Engineer: How does an antibody grip a surface crowded with negative charge, with only small hydrophobic patches between the carboxylates? That is the problem at this site on acyl carrier protein.

The target is: MSDVAKRVKEIIAEQLGVDEAQAVSEASFMDDLGADSLDTVELVMALEEEFDIEIPDEDAEKIQTVQDAIDYITEHT

The starting Fv is: VH: QVQLVQSGAEVKKPGASVKVSCKAFGYSFRRSGIHWVRQAPGQGLEWVGWIIIKYGYTNYAQKFQGRVTMTRDTSISTAYMELSRLRSDDTAVYYCARFSFTRKALDIWGQGTMVTVSS VL: DIQMTQSPSSVSASVGDRVTIACRASESIGTSLNWYQQRPGKAPQLLIYAASKLQSGVPSRFSGSGSGTDFTLTINSLQPEDFATYYCQQSRNRPLTFGGGTKLEIK

A model of the two together, with the target as the first chain:
Amino acid sequence: MSDVAKRVKEIIAEQLGVDEAQAVSEASFMDDLGADSLDTVELVMALEEEFDIEIPDEDAEKIQTVQDAIDYITEHT
Amino acid sequence: QVQLVQSGAEVKKPGASVKVSCKAFGYSFRRSGIHWVRQAPGQGLEWVGWIIIKYGYTNYAQKFQGRVTMTRDTSISTAYMELSRLRSDDTAVYYCARFSFTRKALDIWGQGTMVTVSS
Amino acid sequence: DIQMTQSPSSVSASVGDRVTIACRASESIGTSLNWYQQRPGKAPQLLIYAASKLQSGVPSRFSGSGSGTDFTLTINSLQPEDFATYYCQQSRNRPLTFGGGTKLEIK
């Protein structure tokens, strides 16, 4: 597992209040990890802050699973 | 320098409204959250609410619901808190503070704005 | 709402002393607990976030510990600038709530 993937999973687990073991690649934030829409906004804001990037609204809408977040951060860092 | 600079002290009569401003410097205001916290004389800190700047989403403490409005103007990097139907127990210093999403903490604070409500 | 109870409400101490301040949450907040310092007439400043992590620029004589419901702030070898009021705050659930504060005074 890459350093980015590990760090993204840590952030997701911290933000959503779940164990890292629950943050499997295919897990949906809303359907599988119990996030509401505000939780997902805050998660995106935390990823922007951690990795010092800007995530446009249209890209943020596509980040729905753990793997989506890992892929996005990997491609933009 | 990263800093938040607030508008000056206000003296108001009961029943009036007050609007406090909070201007951000030295960081990306749009990608931030602003929380408002007040402190009555000699008392502790009380959370009023927050606004996520990018989207304008707000959340207010129950006791202020219906009396407080938090807004922003991203073109001038400024957040606002308006409190209406003022009463004497609204007398307090009102702080704005930047919320760090990764730390989940208020890491930069404005200098505070004293609002005095008296007849 | 999650209530935060700080103790003691005040403490007198001398330069060089070690002081501990307690904070208790009414339900588990994991490690989502922050500590702020407020000097007289000044805005609060963040000292510790995530129960135990020092904010940038905070001296190492400050430390935090705890998880769940019980947390402590420890100040080793008090300095004159440490005489202030200290607040804990939970950031697990909205509304974010503060403890009542602990005033640290010169003996």
């Amino acid at each position: 597992m890459s350093d980015v993937a590990k760090r993204v999973k840590e952030i997701i687990a911290e933000q959503l209040g779940v164990d890292e073991a629950q943050a499997v690649s295919e897990a949906s934030f809303m359907d599988d990890l119990g996030a509401d829409s505000l939780d997902t906004v805050e998660l995106v804001m935390a990823l922007e802050e951690e990795f010092d990037i800007e995530i446009p609204d249209e890209d943020a809408e596509k980040i729905q699973t753990v793997q989506d977040a890992i892929d996005y951060i990997t491609e933009h860092t | 320098q990263v800093q938040l600079v607030q508008s000056g002290a206000e003296v108001k009569k009961p029943g009036a409204s007050v609007k406090v401003s909070c201007k951000a410097f030295g960081y990306s205001f749009r990608r931030s959250g602003i929380h408002w916290v007040r402190q009555a004389p000699g008392q502790g800190l009380e959370w009023v609410g927050w606004i996520i700047i990018k989207y304008g989403y707000t959340n207010y403490a129950q006791k202020f619901q219906g009396r407080v409005t938090m807004t922003r103007d991203t073109s001038i990097s400024t957040a606002y808190m308006e409190l209406s139907r003022l009463r004497s127990d609204d007398t307090a210093v009102y702080y704005c503070a930047r919320f760090s999403f990764t730390r989940k903490a208020l890491d930069i604070w404005g200098q505070g704005t004293m609002v005095t409500v008296s007849s | 709402d999650i209530q935060m109870t700080q103790s003691p409400s005040s403490v007198s101490a001398s330069v060089g002393d070690r002081v501990t301040i307690a904070c208790r949450a009414s339900e588990s907040i994991g490690t989502s607990l922050n500590w702020y310092q407020q000097r007289p007439g000044k805005a609060p400043q963040l000292l510790i976030y995530a129960a135990s992590k020092l904010q940038s620029g905070v001296p190492s004589r400050f430390s935090g510990s705890g998880s769940g419901t019980d947390f402590t702030l420890t100040i080793n070898s008090l300095q004159p600038e440490d005489f202030a009021t200290y607040y804990c705050q939970q950031s697990r659930n909205r509304p974010l709530t503060f403890g009542g504060g602990t005033k640290l005074e010169i003996k």

Analyst: Every structure and binding effect we discuss is computed, and none is an experimental measurement. Numbering runs sequentially along each chain, and residues without a heavy-chain or light-chain label belong to the target. Each candidate modifies the working design, the best so far, and is compared with it.

Engineer: What do heavy-chain K54I and F101Y do? The lysine forms salt bridges with E48 and D57 and hydrogen-bonds to the I55 backbone. The phenylalanine lies against E42, M45 and A46, its backbone bonding to Q15 and E49.

Analyst: Predicted affinity is about the same, so neither is kept. Tyrosine preserves those contacts, while isoleucine only grazes D57. Heavy-chain R31 leaves the I53 backbone and takes over E48 and I55, which may compensate.

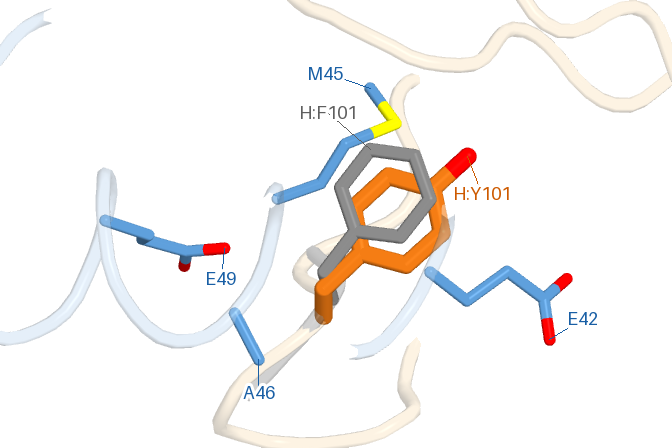
Heavy-chain F101Y is shown with the old side chain gray, the new one orange, and target E42, M45, A46 and E49 blue. These views use one predicted model apiece and draw its polar contacts as dashes; the text counts only contacts that most of the models share.

Engineer: And heavy-chain R31L with light-chain G30R? The original arginine pairs with D52 and bonds to the I53 backbone; the glycine has no stable contact.

Analyst: That is a predicted gain, and it becomes the working design. Leucine rests against E54, and the new arginine against G17. Either contact could contribute, but this candidate cannot separate them.

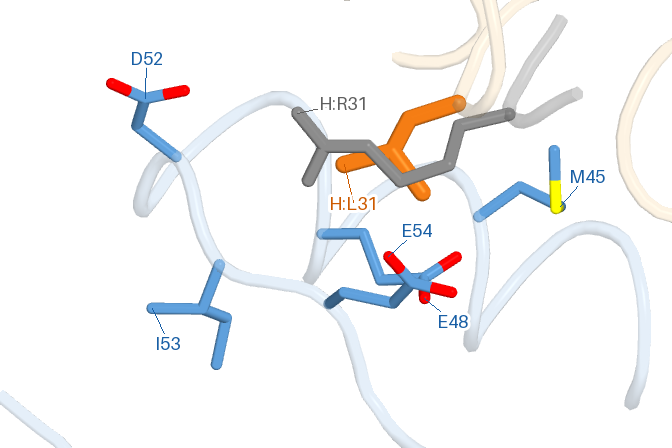
Heavy-chain R31L appears with target D52, I53 and E54.

Engineer: Light-chain R94 touches L38 and pairs with E42. What about R94K?

Analyst: It ranks about level, so arginine stays. Lysine keeps the salt bridge without touching L38, suggesting that this particular L38 contact adds little.

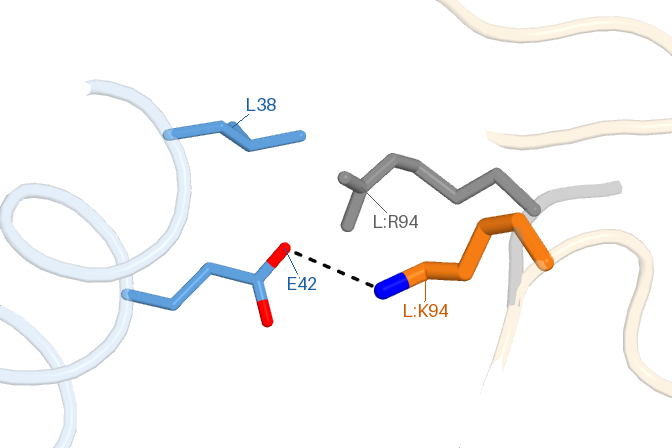
Light-chain R94K appears with target L38 and E42.

Engineer: What if heavy-chain F101L replaces the ring lying over E42, M45 and A46?

Analyst: Predicted affinity is far lower. Leucine retains the backbone hydrogen bonds and touches M45 and A46, but loses E42. A broad, flat ring probably covers this helical surface better than a branched side chain.

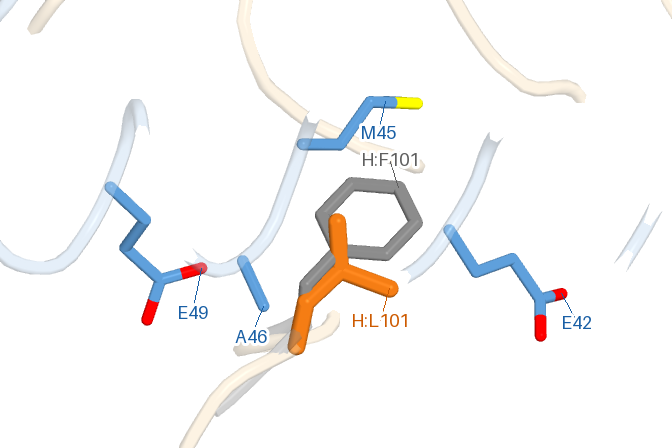
Heavy-chain F101L is drawn with target E42, M45, A46 and E49.

Engineer: How about heavy-chain I52Q and Y55A? The isoleucine touches M45, while the tyrosine meets V41 and hydrogen-bonds to D57.

Analyst: The pair is strongly disfavored by the calculation. Glutamine still meets M45, but alanine holds no contact. The pose shifts, adding contacts at D52 and I53 while separating heavy-chain F101 from E42 and light-chain R94 from L38. Reduced hydrophobic coverage is a plausible cause, though neither substitution is isolated.

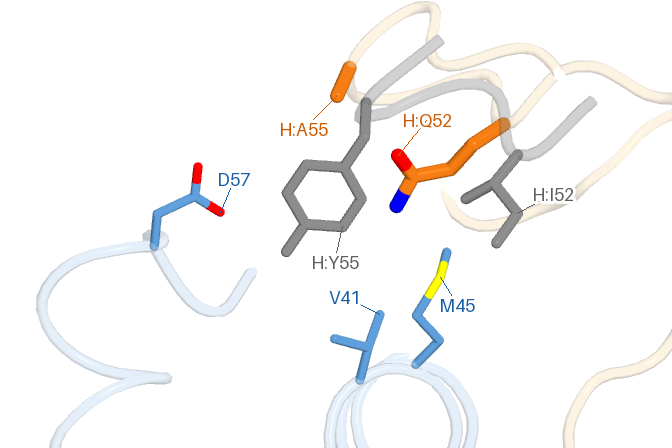
Heavy-chain I52Q and Y55A appear with target V41, M45 and D57.

Engineer: Heavy-chain R30 pairs with E54, and heavy-chain F101 covers the M45 patch. What happens with R30L and F101R?

Analyst: The candidate ranks far worse. Its placement on the target is too uncertain to describe contacts. Losing the ring could matter, as could losing the salt bridge.

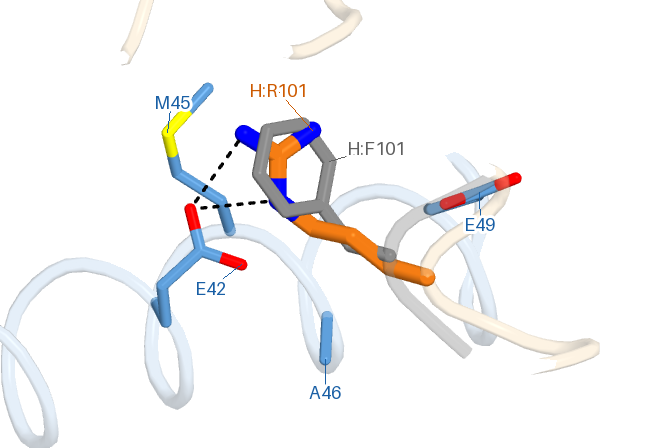
Heavy-chain F101R is shown with target E42, M45, A46 and E49.

Engineer: Heavy-chain L31 rests against E54. How does L31F fare?

Analyst: It underperforms in silico, so leucine stays. Phenylalanine still touches E54, but the salt bridge from heavy-chain R30 to that residue disappears. The bulkier ring may crowd this corner.

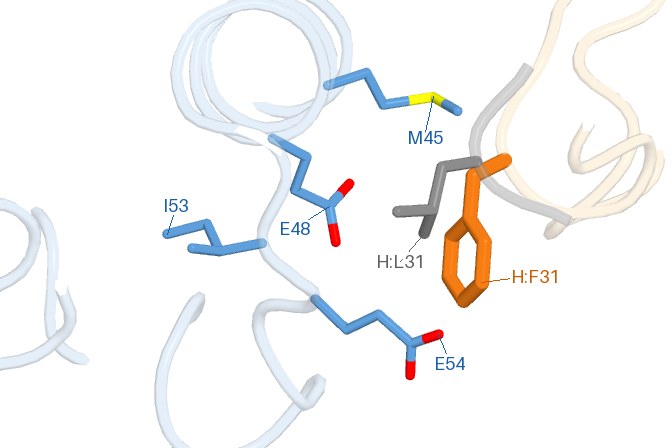
Heavy-chain L31F appears with target E48, I53 and E54.

Engineer: What about heavy-chain K54R and F99W? The lysine engages E48 and the I55 backbone, and the phenylalanine just brushes E49.

Analyst: Predicted affinity is higher, and both enter the working design. Arginine keeps the E48 bridge without the I55 bond, and tryptophan still only brushes E49. Heavy-chain W50 and Y55 settle against E42 and D57 respectively, while light-chain R94 leaves L38. The benefit may be indirect and could come from either substitution.

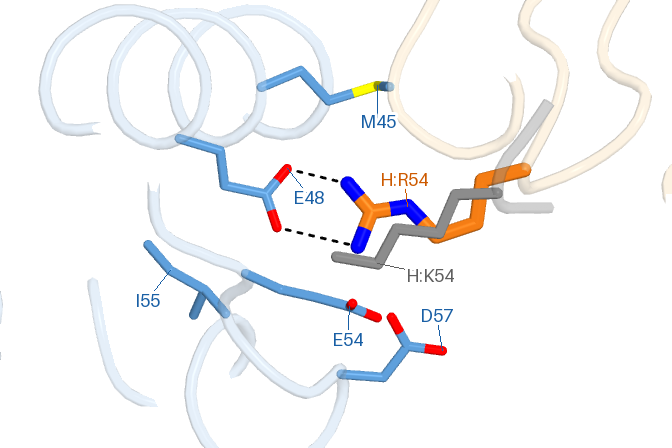
Heavy-chain K54R is drawn with target E48, I55 and D57.

Engineer: And heavy-chain F101I with K104N? The ring covers E42, M45 and A46, and the lysine lies against E14.

Analyst: That brings a large predicted loss, with no reliable bound arrangement. It fits a need for the aromatic ring, although asparagine may contribute.

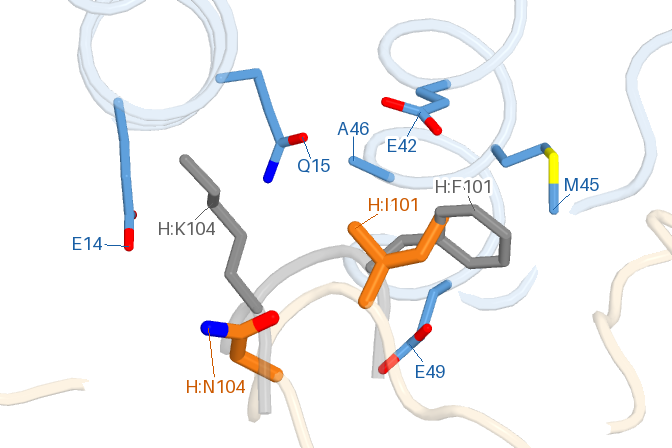
Heavy-chain F101I and K104N appear with target E14, Q15, E42, M45 and A46.

Engineer: Heavy-chain G56 has no lasting target contact. What does G56D do?

Analyst: It outperforms the working design in silico and is carried forward. Aspartate has no lasting contact either, but neighboring heavy-chain Y57 now meets L38. Replacing a flexible glycine may steady the loop and position that tyrosine.

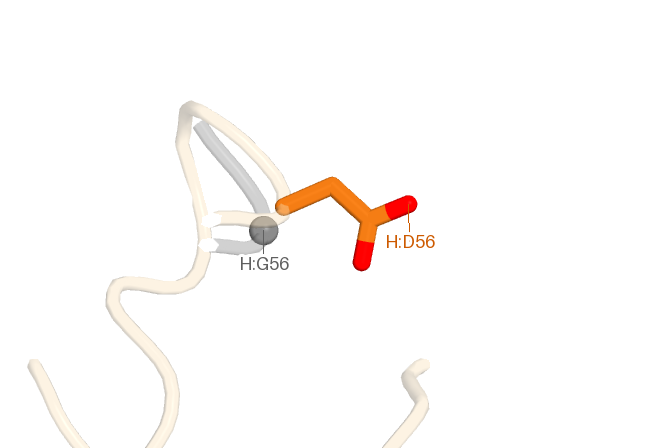
Heavy-chain G56D is shown with no target residue near enough to draw.

Engineer: Heavy-chain W50 and K104 now touch E42 and Q15 respectively. What about W50L with K104S?

Analyst: Predicted affinity is much lower. Leucine loses contact, serine scarcely reaches Q15, and heavy-chain Y55 no longer lies against D57. The smaller side chains probably leave gaps, but their shares of the loss are unknown.

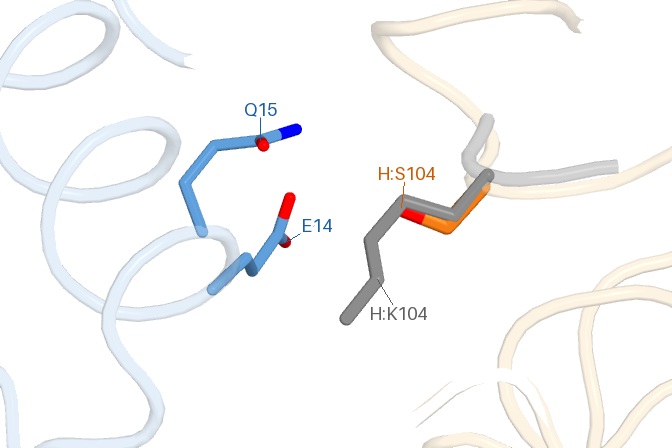
Heavy-chain K104S appears with target E14 and Q15.

Engineer: How do heavy-chain K104I and light-chain R30G compare? The lysine touches Q15; the arginine meets G17 and pairs with D19.

Analyst: The ranking hardly moves, and neither is adopted. Isoleucine keeps Q15, while glycine gives up the arginine's contacts. Those may be dispensable, or isoleucine may offset their loss.

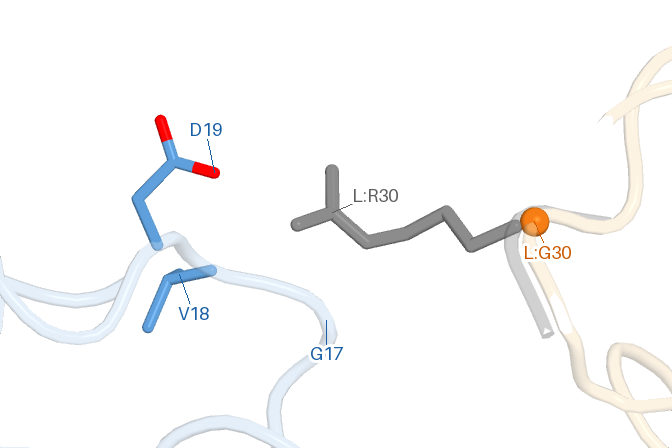
Light-chain R30G is drawn with target G17, V18 and D19.

Engineer: What about heavy-chain W50H and T102L? The tryptophan meets E42. The threonine hydrogen-bonds to E49 and the A46 backbone, and touches E50.

Analyst: The calculation has no clear preference, so the working design stands. Histidine only skims E42. Leucine contacts I11, E49 and E50, with backbone bonds to Q15 and E49. Heavy-chain R54 and K104 gain bonds to the I55 and Q15 backbones. Gains and losses may cancel.

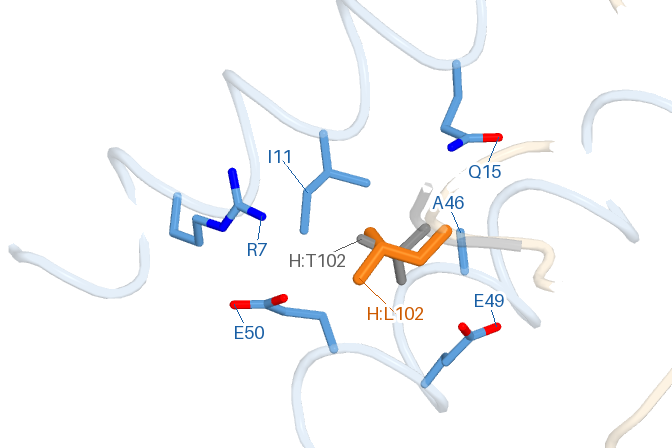
Heavy-chain T102L appears with target I11, Q15, E49 and E50.

Engineer: Suppose heavy-chain T102N changes that threonine at A46, E49 and E50, while light-chain R94N replaces the arginine paired with E42?

Analyst: Predicted affinity is similar, and neither is retained. The heavy-chain asparagine touches A46 and E49 and hydrogen-bonds to E50; the light-chain one disengages. The E42 salt bridge seems nonessential in this combination.

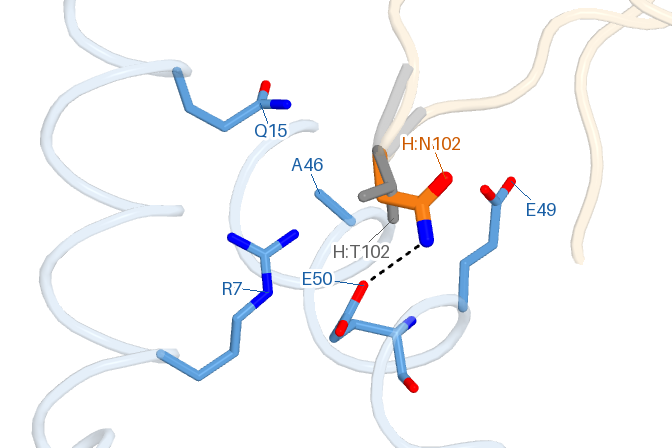
Heavy-chain T102N is shown with target A46, E49 and E50.

Engineer: Heavy-chain R54 pairs with E48, and heavy-chain K104 touches Q15. What do R54K and K104R give?

Analyst: A near tie in silico, leaving the working design unchanged. Lysine keeps E48 and touches M45, which heavy-chain Y55 now reaches too. Arginine bonds to Q15 and pairs with E42. The added contacts bring no clear predicted gain, perhaps because burying charge costs hydration.

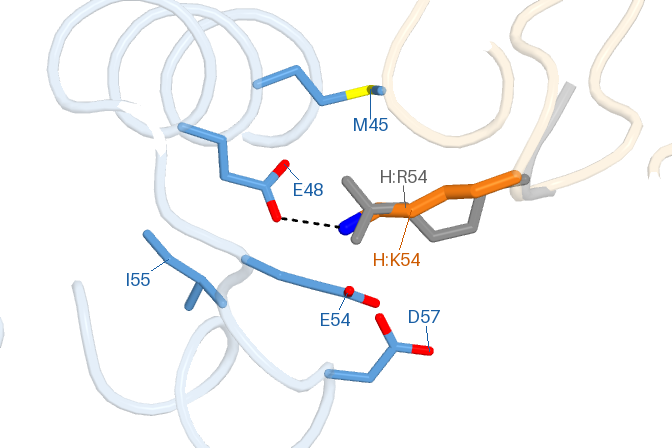
Heavy-chain R54K appears with target M45, E48 and I55.

Engineer: And heavy-chain L31D, where leucine lies against E54?

Analyst: It ranks about the same and is not kept. Aspartate sits near the like-charged E54, heavy-chain R30 loses its bridge, and light-chain K53 approaches the positive R7. The contacts do not explain this tolerance. They do suggest that losing that bridge alone cannot account for the predicted loss with phenylalanine here.

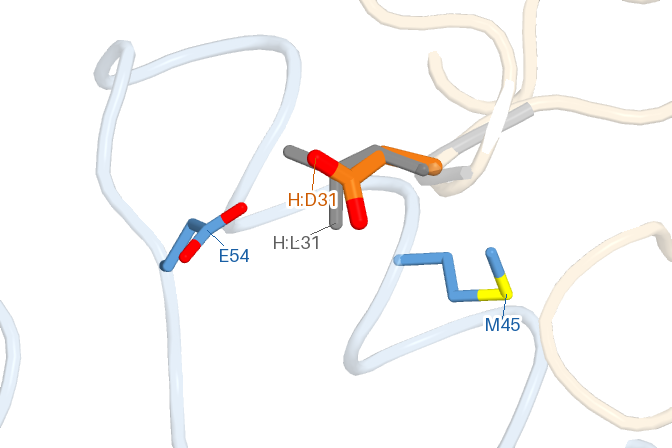
Heavy-chain L31D is drawn with target M45 and E54.

Engineer: What does heavy-chain K104Q do to the contact with Q15?

Analyst: Predicted affinity is essentially unchanged, so lysine remains. Glutamine also rests against Q15, implying that this contact needs no positive charge.

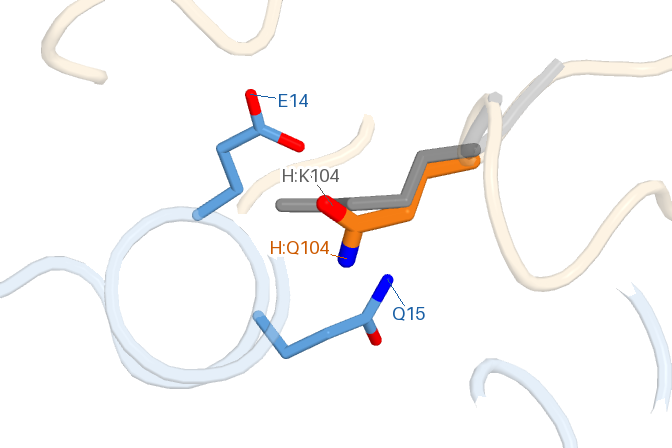
Heavy-chain K104Q appears with target E14 and Q15.

Engineer: How about heavy-chain S28N with K104L? The serine has no persistent contact, and the lysine meets Q15.

Analyst: The pair is roughly neutral in the calculation and is left out. Asparagine stays unengaged, and leucine lightly brushes E14 and Q15, so close contact here appears optional.

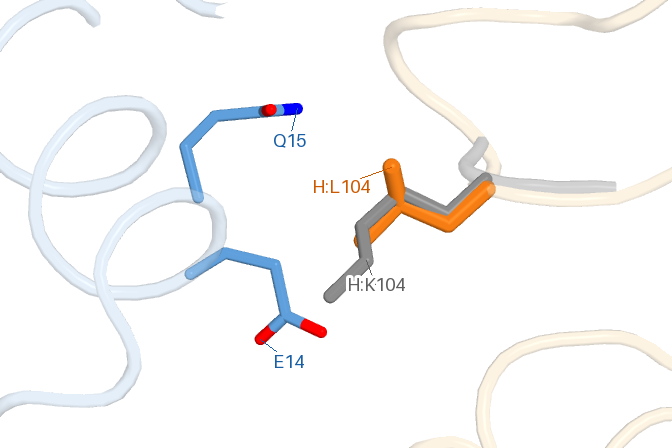
Heavy-chain K104L is shown with target E14 and Q15.

Engineer: Which design ranks best overall?

Analyst: The one carrying heavy-chain R31L, K54R, G56D and F99W with light-chain G30R. It ranks far better than the start, and its interface is predicted with confidence.

Its sequence is: VH: QVQLVQSGAEVKKPGASVKVSCKAFGYSFRLSGIHWVRQAPGQGLEWVGWIIIRYDYTNYAQKFQGRVTMTRDTSISTAYMELSRLRSDDTAVYYCARWSFTRKALDIWGQGTMVTVSS VL: DIQMTQSPSSVSASVGDRVTIACRASESIRTSLNWYQQRPGKAPQLLIYAASKLQSGVPSRFSGSGSGTDFTLTINSLQPEDFATYYCQQSRNRPLTFGGGTKLEIK

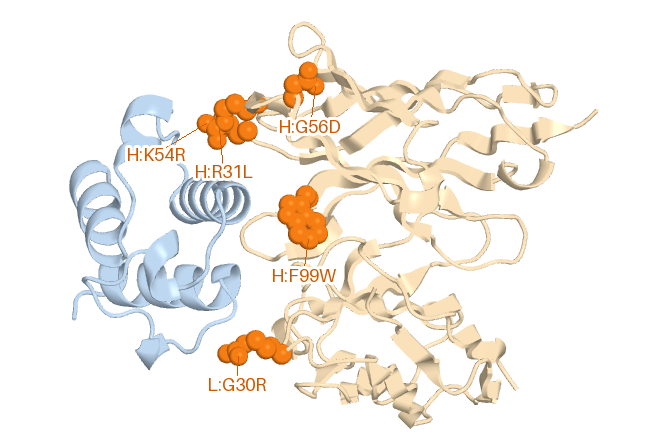
The whole complex shows the target pale blue, the binder pale orange, and side chains that differ from the start as orange spheres.

Engineer: So what does this target want from a binder?

Analyst: The predictions favor an aromatic center bordered by polar and positive groups. The clearest preference is at heavy-chain 101: phenylalanine, or apparently tyrosine, over E42, M45 and A46, with its loop hydrogen-bonding to Q15 and E49. Alongside it, they favor keeping heavy-chain I52, Y55 and Y57 against M45, V41 and L38, with aspartate preferred to glycine at heavy-chain 56.

Around that center, heavy-chain R30 and R54 pair with E54 and E48, and light-chain R30, K53 and R94 with D19, E14 and E42, although several salt bridges appear individually expendable. Heavy-chain 102 and 104 accept varied chemistry.

The predictions argue against a nonaromatic residue at heavy-chain 101 or phenylalanine at heavy-chain 31. They also disfavor stripping hydrophobic surface from heavy-chain 52 and 55 together, or shrinking heavy-chain 50 and 104 together.